# Fitting a nanobody to bacterial holo-[acyl-carrier-protein] synthase

A tryptophan on a helix is the most distinctive residue of this site on the target, bacterial holo-[acyl-carrier-protein] synthase. Around it lie aliphatic, polar and charged helix residues and a short serine-containing loop. All the structures and binding effects here are inferred by computation, and none is measured.

Target sequence: MLDIEIKGTGIDIIEVSRVNRLIDKYGDDFISKVFTENEWRYCSSKSNPSIHLSLRIAAKEAVAKALGWQKHSIPWKDIEYNVDDEVPKVILNGRLKALAVERGIHKIIVSGTHSKEYAVCNAIAVSK

Starting nanobody: QVQLQESGGGLVQPGGSLRLSCAASGSIISILVMGWYRQVPGKERELVATIMTSGRTTFADSARGRFTISRGNAKNTVYLQMNNLKPEDTAVYYCWSWRTRNNGQKTWGQGTQVTVSS

Numbering runs sequentially along each chain, with no antibody scheme. Each candidate changes the nanobody and is compared with the incumbent, the best design so far, which is initially the starting sequence.

## Candidate 1

The changes are tyrosine in place of Arg56 (CDR2) and glutamine in place of Gly104 (CDR3). The arginine forms a salt bridge with target Asp28, while the glycine grazes the target from Ser47 to Ser50.

The pair is predicted to weaken binding, and no reliable complex emerges. Losing the charge pair or crowding the loop could each be responsible.

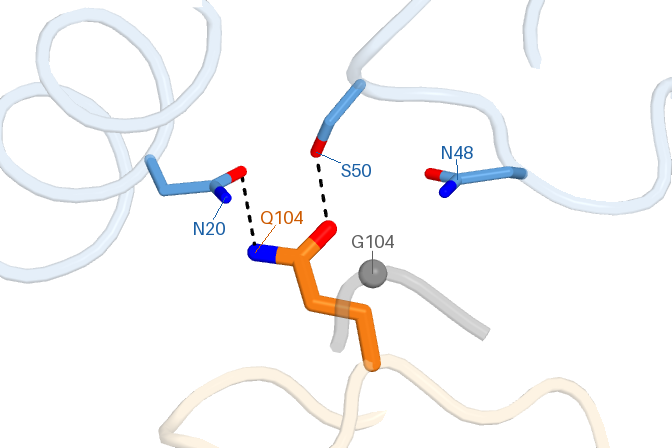
Glutamine in place of Gly104 near target Asn20, Asn48 and Ser50, with the old residue gray, the new orange and the target's blue. Throughout, dashed lines are the polar contacts of just the one model drawn; the description keeps to bonds found in a majority of the models.

## Candidate 2

This one has leucine in place of Thr50, a CDR2 residue in faint contact with target Trp40 and Ser44.

It is predicted to bind better and becomes the incumbent. Leucine's contacts are just as faint, so they don't explain the gain, though a nonpolar side chain may suit the edge of the tryptophan ring.

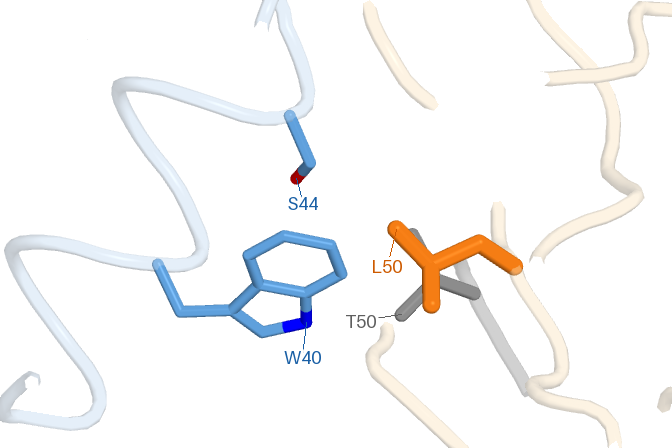
Leucine in place of Thr50, with target Trp40 and Ser44.

## Candidate 3

There is valine in place of both Thr58 (CDR2) and Thr100 (CDR3). Thr58 rests against target Arg41; Thr100 lies on target Asn20 and Ile23 and hydrogen-bonds to Asp24.

The candidate comes out ahead in the prediction, and both changes carry forward. Val58 still meets Arg41, Val100 lies against all its predecessor's partners without the hydrogen bond, and binder Arg101 settles against Asp24. Replacing hydroxyl with methyl preserves shape and may favor burial, but neither valine is tested alone.

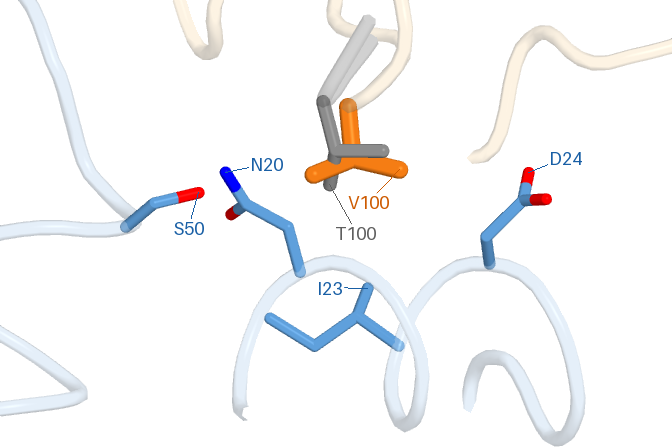
Valine in place of Thr100, with target Asn20, Ile23, Asp24 and Ser50.

## Candidate 4

Next is phenylalanine in place of Met52, a CDR2 residue nestled against target Asp28, Ile31 and Trp40.

It is expected to be a weaker binder. The ring keeps those partners and binder Trp98 reaches target Leu53, but binder Lys106 loses its backbone hydrogen bond with target Ser47. Perhaps the stiffer side chain shifts the fit in a way this version of CDR3 accommodates poorly.

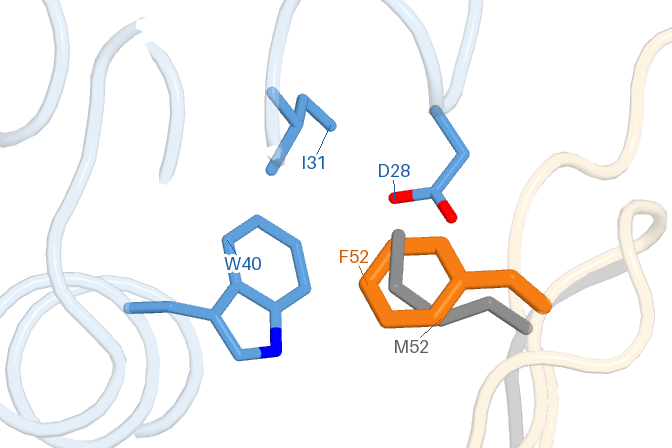
Phenylalanine in place of Met52, with target Asp28, Ile31 and Trp40.

## Candidate 5

With lysine in place of Met52, the change again falls beside target Asp28, Ile31 and Trp40.

This is predicted to weaken binding sharply, leaving no dependable docking arrangement. Burying a charge against isoleucine and tryptophan probably costs more than the nearby aspartate can repay.

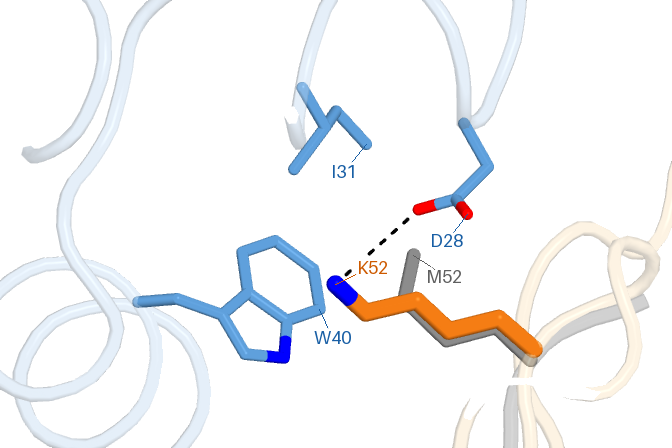
Lysine in place of Met52, with target Asp28, Ile31 and Trp40.

## Candidate 6

Here we have alanine in place of Val33 (CDR1), which touches target Trp40, and leucine in place of Asn103 (CDR3), whose backbone hydrogen-bonds to target Asn48.

The prediction puts it behind. Ala33 makes no lasting contact, Leu103 only brushes Asn48, and binder Val100 loses target Asn20. Less cover for the tryptophan and a displaced CDR3 are both plausible causes.

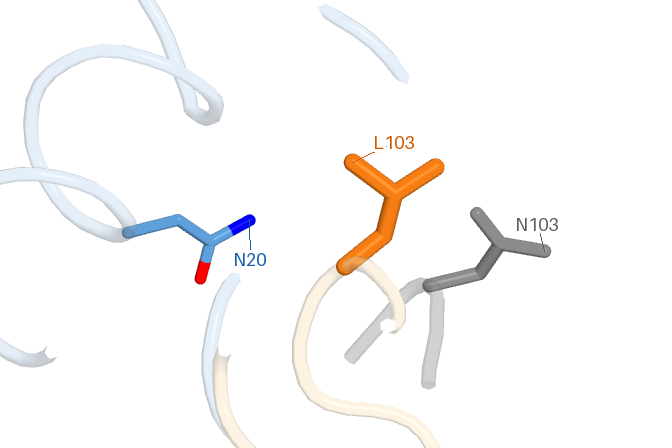
Leucine in place of Asn103, with target Asn20.

## Candidate 7

This combines tyrosine in place of Leu50, arginine in place of Val100 and serine in place of Asn103. The old residues respectively skim target Trp40 and Ser44, cover Asn20, Ile23 and Asp24, and bond through the backbone to Asn48.

It is predicted to bind much worse. Tyr50 hydrogen-bonds to Trp40, Arg100 does so to the Asn20 backbone, and Ser103 keeps the Asn48 link. However, binder Arg101 loses its salt bridge with Asp24, and framework Tyr37 its bond to the target's Ser45 backbone. The new bonds may come at the expense of better ones.

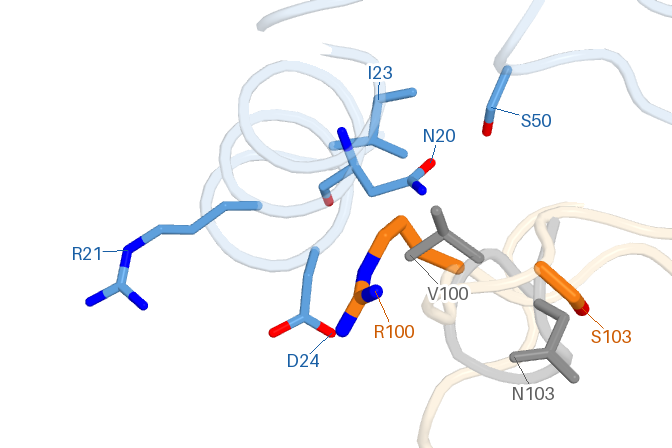
Arginine in place of Val100 and serine in place of Asn103, with target Asn20, Arg21, Ile23, Asp24 and Ser50.

## Candidate 8

The changes are glycine in place of Ser30 (CDR1), phenylalanine in place of Met52 and threonine in place of Val58. Ser30 has no regular partner, Met52 meets target Asp28, Ile31 and Trp40, and Val58 meets target Arg41.

Predicted binding is about level, so the incumbent stays. Phe52 keeps methionine's partners and Gly30 remains out of contact. Target Glu37 gains a hydrogen bond from Thr58 and a salt bridge from binder Arg56, which may offset the cost of phenylalanine seen in candidate 4.

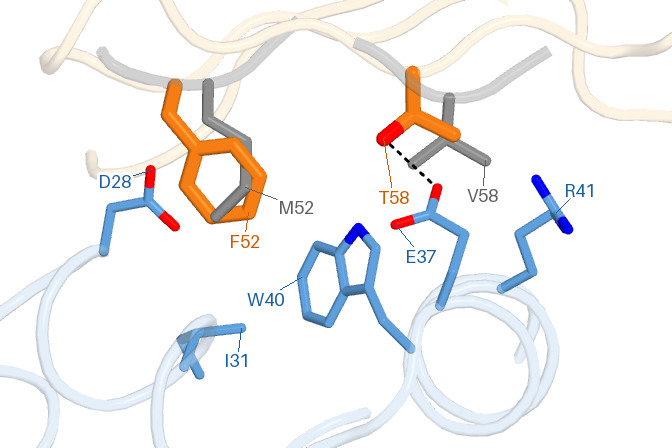
Phenylalanine in place of Met52 and threonine in place of Val58, with target Asp28, Ile31, Glu37, Trp40 and Arg41.

## Candidate 9

Now it is proline in place of Met52, the side chain covering target Asp28, Ile31 and Trp40.

A far weaker binder is expected, with no trustworthy model of the complex. Proline lacks methionine's reach and may also distort the CDR2 backbone.

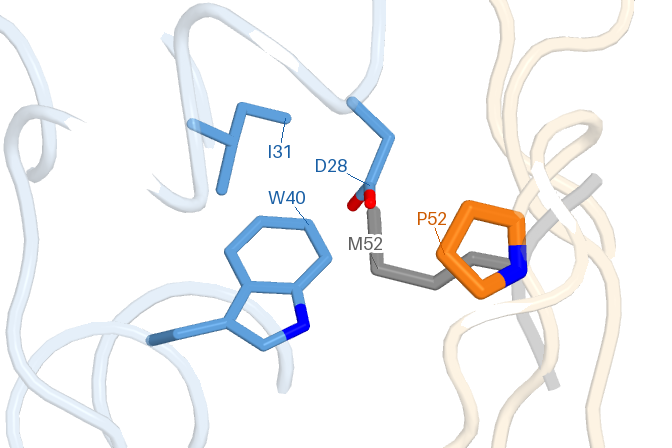
Proline in place of Met52, with target Asp28, Ile31 and Trp40.

## Candidate 10

This pairs isoleucine in place of Leu50, at the fringe of target Trp40 and Ser44, with tyrosine in place of Asn103, backbone-bonded to target Asn48.

Together they are predicted to weaken binding. Ile50 sits more firmly on Trp40, but Tyr103 merely grazes target Asn20, Asn48 and Lys116. Binder Tyr37 and Lys106 also lose bonds to the target backbone at Ser45 and Ser47, suggesting a poorer fit along that stretch.

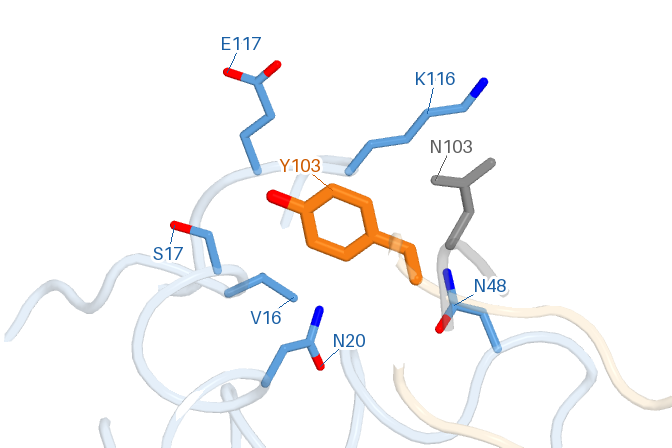
Tyrosine in place of Asn103, with target residues including Asn20, Asn48 and Lys116.

## Candidate 11

We have arginine in place of Ser54 (CDR2) and tyrosine in place of Lys106 (CDR3). Ser54 hydrogen-bonds to target Asp28, while Lys106 bonds to the target backbone from Ser44 to Ser47 and touches Pro49.

The candidate falls far behind in the prediction. Arg54 pairs with target Asp29 instead, and Tyr106 leans on Ser47 and Asn48 without hydrogen bonding. Either the loss at Asp28 or the bulky ring against the loop could be to blame.

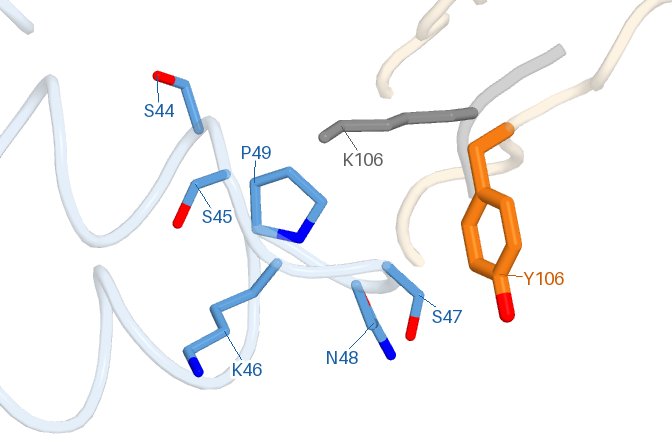
Tyrosine in place of Lys106, with the target from Ser44 to Pro49.

## Candidate 12

The changes are threonine in place of Leu32 (CDR1), valine in place of Met52 and isoleucine in place of Trp98 (CDR3). On the target, Leu32 covers Gly27, Met52 meets Asp28, Ile31 and Trp40, and Trp98 spans Ile23, Trp40 and Pro49.

Binding is predicted to be much weaker, and the binder cannot be placed with confidence. Every replacement is smaller, so together they probably hollow out the nonpolar center.

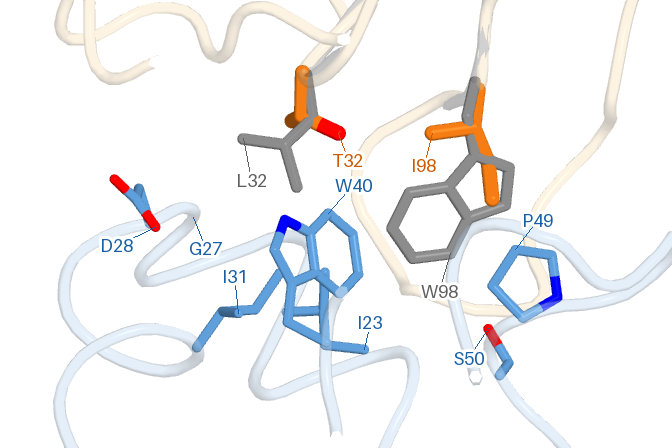
Isoleucine in place of Trp98 and threonine in place of Leu32, laid onto the earlier design's pose near target Ile23, Gly27, Trp40 and Pro49.

## Candidate 13

This has tyrosine in place of Leu32, lysine in place of Leu50 and lysine in place of Arg101. The leucines sit by target Gly27 and Trp40 respectively, and Arg101 forms a salt bridge with target Asp24.

It is expected to be a much weaker binder, and its position on the target is uncertain. Crowding at Gly27, a charge beside Trp40 or a poorer salt bridge might each contribute.

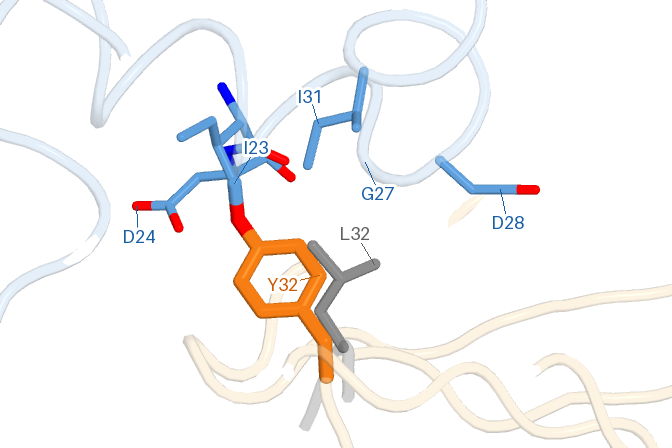
Tyrosine in place of Leu32, with target Ile23, Asp24, Gly27, Asp28 and Ile31.

## Candidate 14

Here there is phenylalanine in place of Met52, glycine in place of Asn102 and proline in place of Lys106. Met52 meets target Asp28, Ile31 and Trp40, Asn102 (CDR3) has no steady partner, and Lys106 bonds to the target backbone from Ser44 to Ser47 and touches Pro49.

The set is predicted to strengthen binding, and all of it enters the new incumbent. Phe52 keeps its partners, Gly102 stays clear, and Pro106 retains only Pro49. Binder Asn103 loses target Asn48, while binder Trp96 and Trp98 gain target Ser44 and Leu53 respectively. A reshaped CDR3 may be trading hydrogen bonds for closer packing.

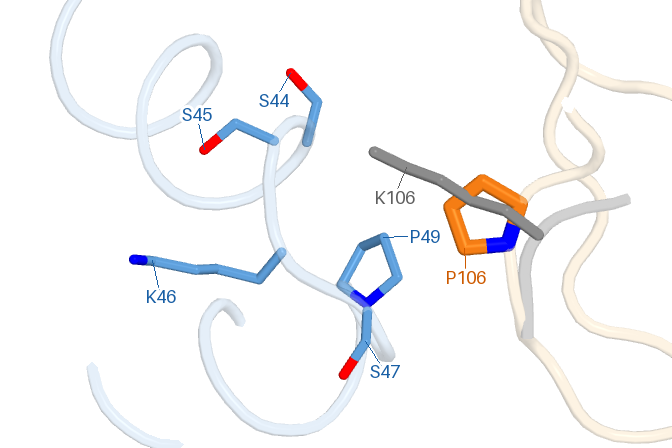
Proline in place of Lys106, with target Ser44, Ser45, Lys46, Ser47 and Pro49.

## Candidate 15

CDR3 gets arginine in place of Trp98 and histidine in place of Gln105. Trp98 contacts target Ile23, Trp40, Pro49, Ser50 and Leu53, whereas Gln105 only brushes target Ser47.

This is predicted to bind far worse. Arg98 keeps Ile23 and hydrogen-bonds to target Asn20, His105 skims target Asn48, and binder Val33 loses Trp40. Removing the broad aromatic ring is the likelier cause, although the changes aren't separated.

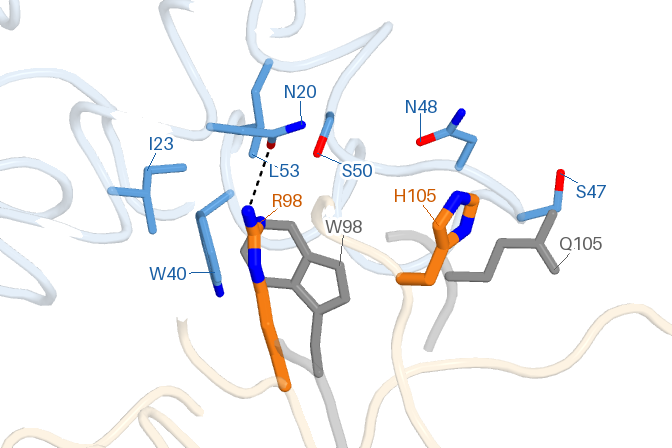
Arginine in place of Trp98 and histidine in place of Gln105, with target residues including Asn20, Ile23, Trp40 and Asn48.

## Candidate 16

A single reversion puts lysine in place of Pro106, which rests on target Pro49.

It comes out far behind in the prediction, even though lysine regains hydrogen bonds to the target backbone at Ser44 and Lys46 and touches Ser47 and Pro49. This isolates proline's value in the incumbent. The contacts don't explain it, but backbone rigidity might.

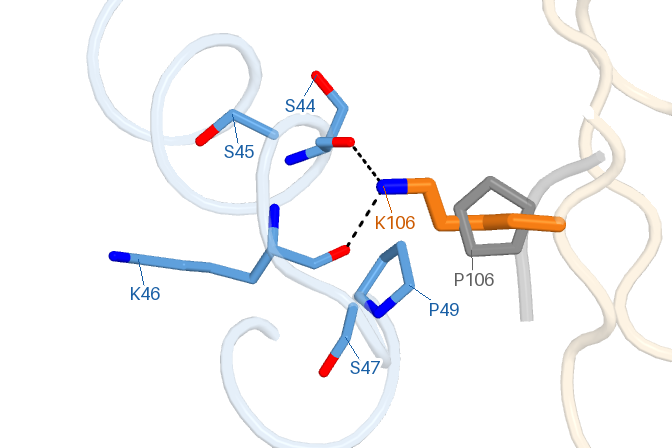
Lysine in place of Pro106, with target Ser44, Ser45, Lys46, Ser47 and Pro49.

## Candidate 17

The change is isoleucine in place of Pro106, again opposite target Pro49.

A large weakening of binding is predicted. Isoleucine touches both Ser47 and Pro49, but binder Val100 and Arg101 no longer lie against target Asp24. Nonpolar character alone seems insufficient, which fits the idea that proline sets the shape of CDR3.

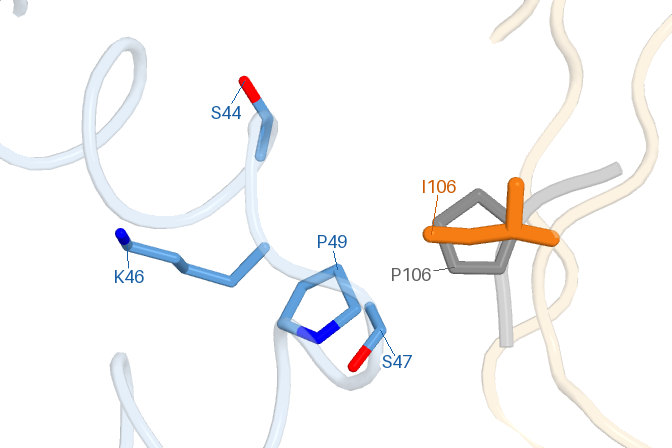
Isoleucine in place of Pro106, with target Ser44, Lys46, Ser47 and Pro49.

## Candidate 18

This has serine in place of Leu32, arginine in place of Phe52 and threonine in place of Arg56. On the target, Leu32 covers Gly27, Phe52 meets Asp28, Ile31 and Trp40, and Arg56 pairs with Asp28 and touches Ser32.

It is expected to bind much worse, and no convincing complex is modelled. The set removes nonpolar cover and a salt bridge while putting a charge at position 52, as candidate 5 does; any of these could matter.

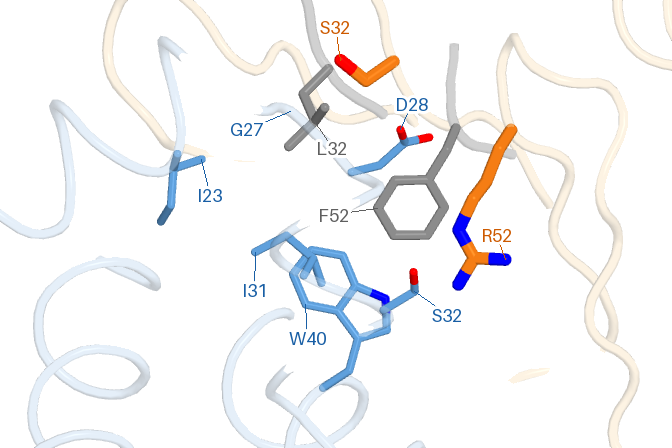
Arginine in place of Phe52 and serine in place of Leu32, with target residues including Gly27, Asp28, Ile31 and Trp40.

## What the target wants from a binder

The best design is candidate 14, which carries Leu50, Phe52, Val58, Val100, Gly102 and Pro106. It has a confidently modelled interface and is predicted to bind far better than the start.

Final nanobody: QVQLQESGGGLVQPGGSLRLSCAASGSIISILVMGWYRQVPGKERELVALIFTSGRTVFADSARGRFTISRGNAKNTVYLQMNNLKPEDTAVYYCWSWRVRGNGQPTWGQGTQVTVSS

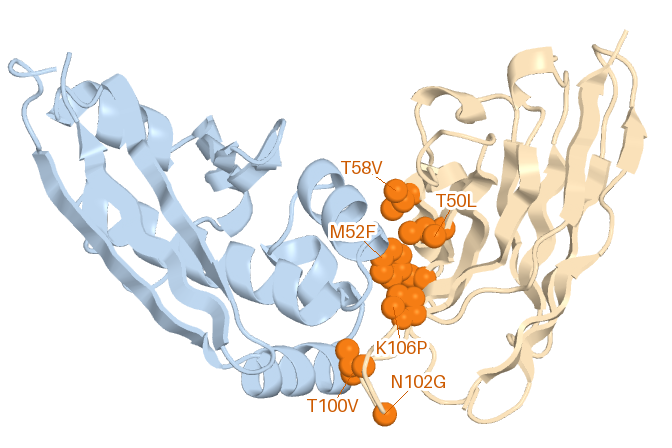
The final complex, with the target pale blue, the binder pale orange and the side chains that differ from the start as orange spheres.

The predictions favor nonpolar cover for target Trp40, supplied by binder Val33, Leu50, Phe52 and Trp98, with Trp98 also spanning target Ile23, Pro49 and Leu53. Position 52 suits a sizable uncharged side chain: methionine works, and phenylalanine's merit depends on the changes that accompany it. Opposite target Pro49, proline at 106 clearly beats lysine and isoleucine in the final background.

Around that center, the favored designs keep Leu32 over target Gly27 and a compact valine at 100 against target Ile23. Binder Ser54 and Arg56 engage target Asp28, Arg101 pairs with target Asp24, and Tyr37 bonds to the target backbone at Ser44 and Ser45. Support for these is less direct, as none is changed alone.

The predictions argue against a positive charge or proline at 52, against shrinking the central side chains together, and, more tentatively, against replacing Trp98 or adding bulk at 103. They also suggest that extra hydrogen bonds are poor compensation for disturbing the nonpolar fit or the shape of CDR3.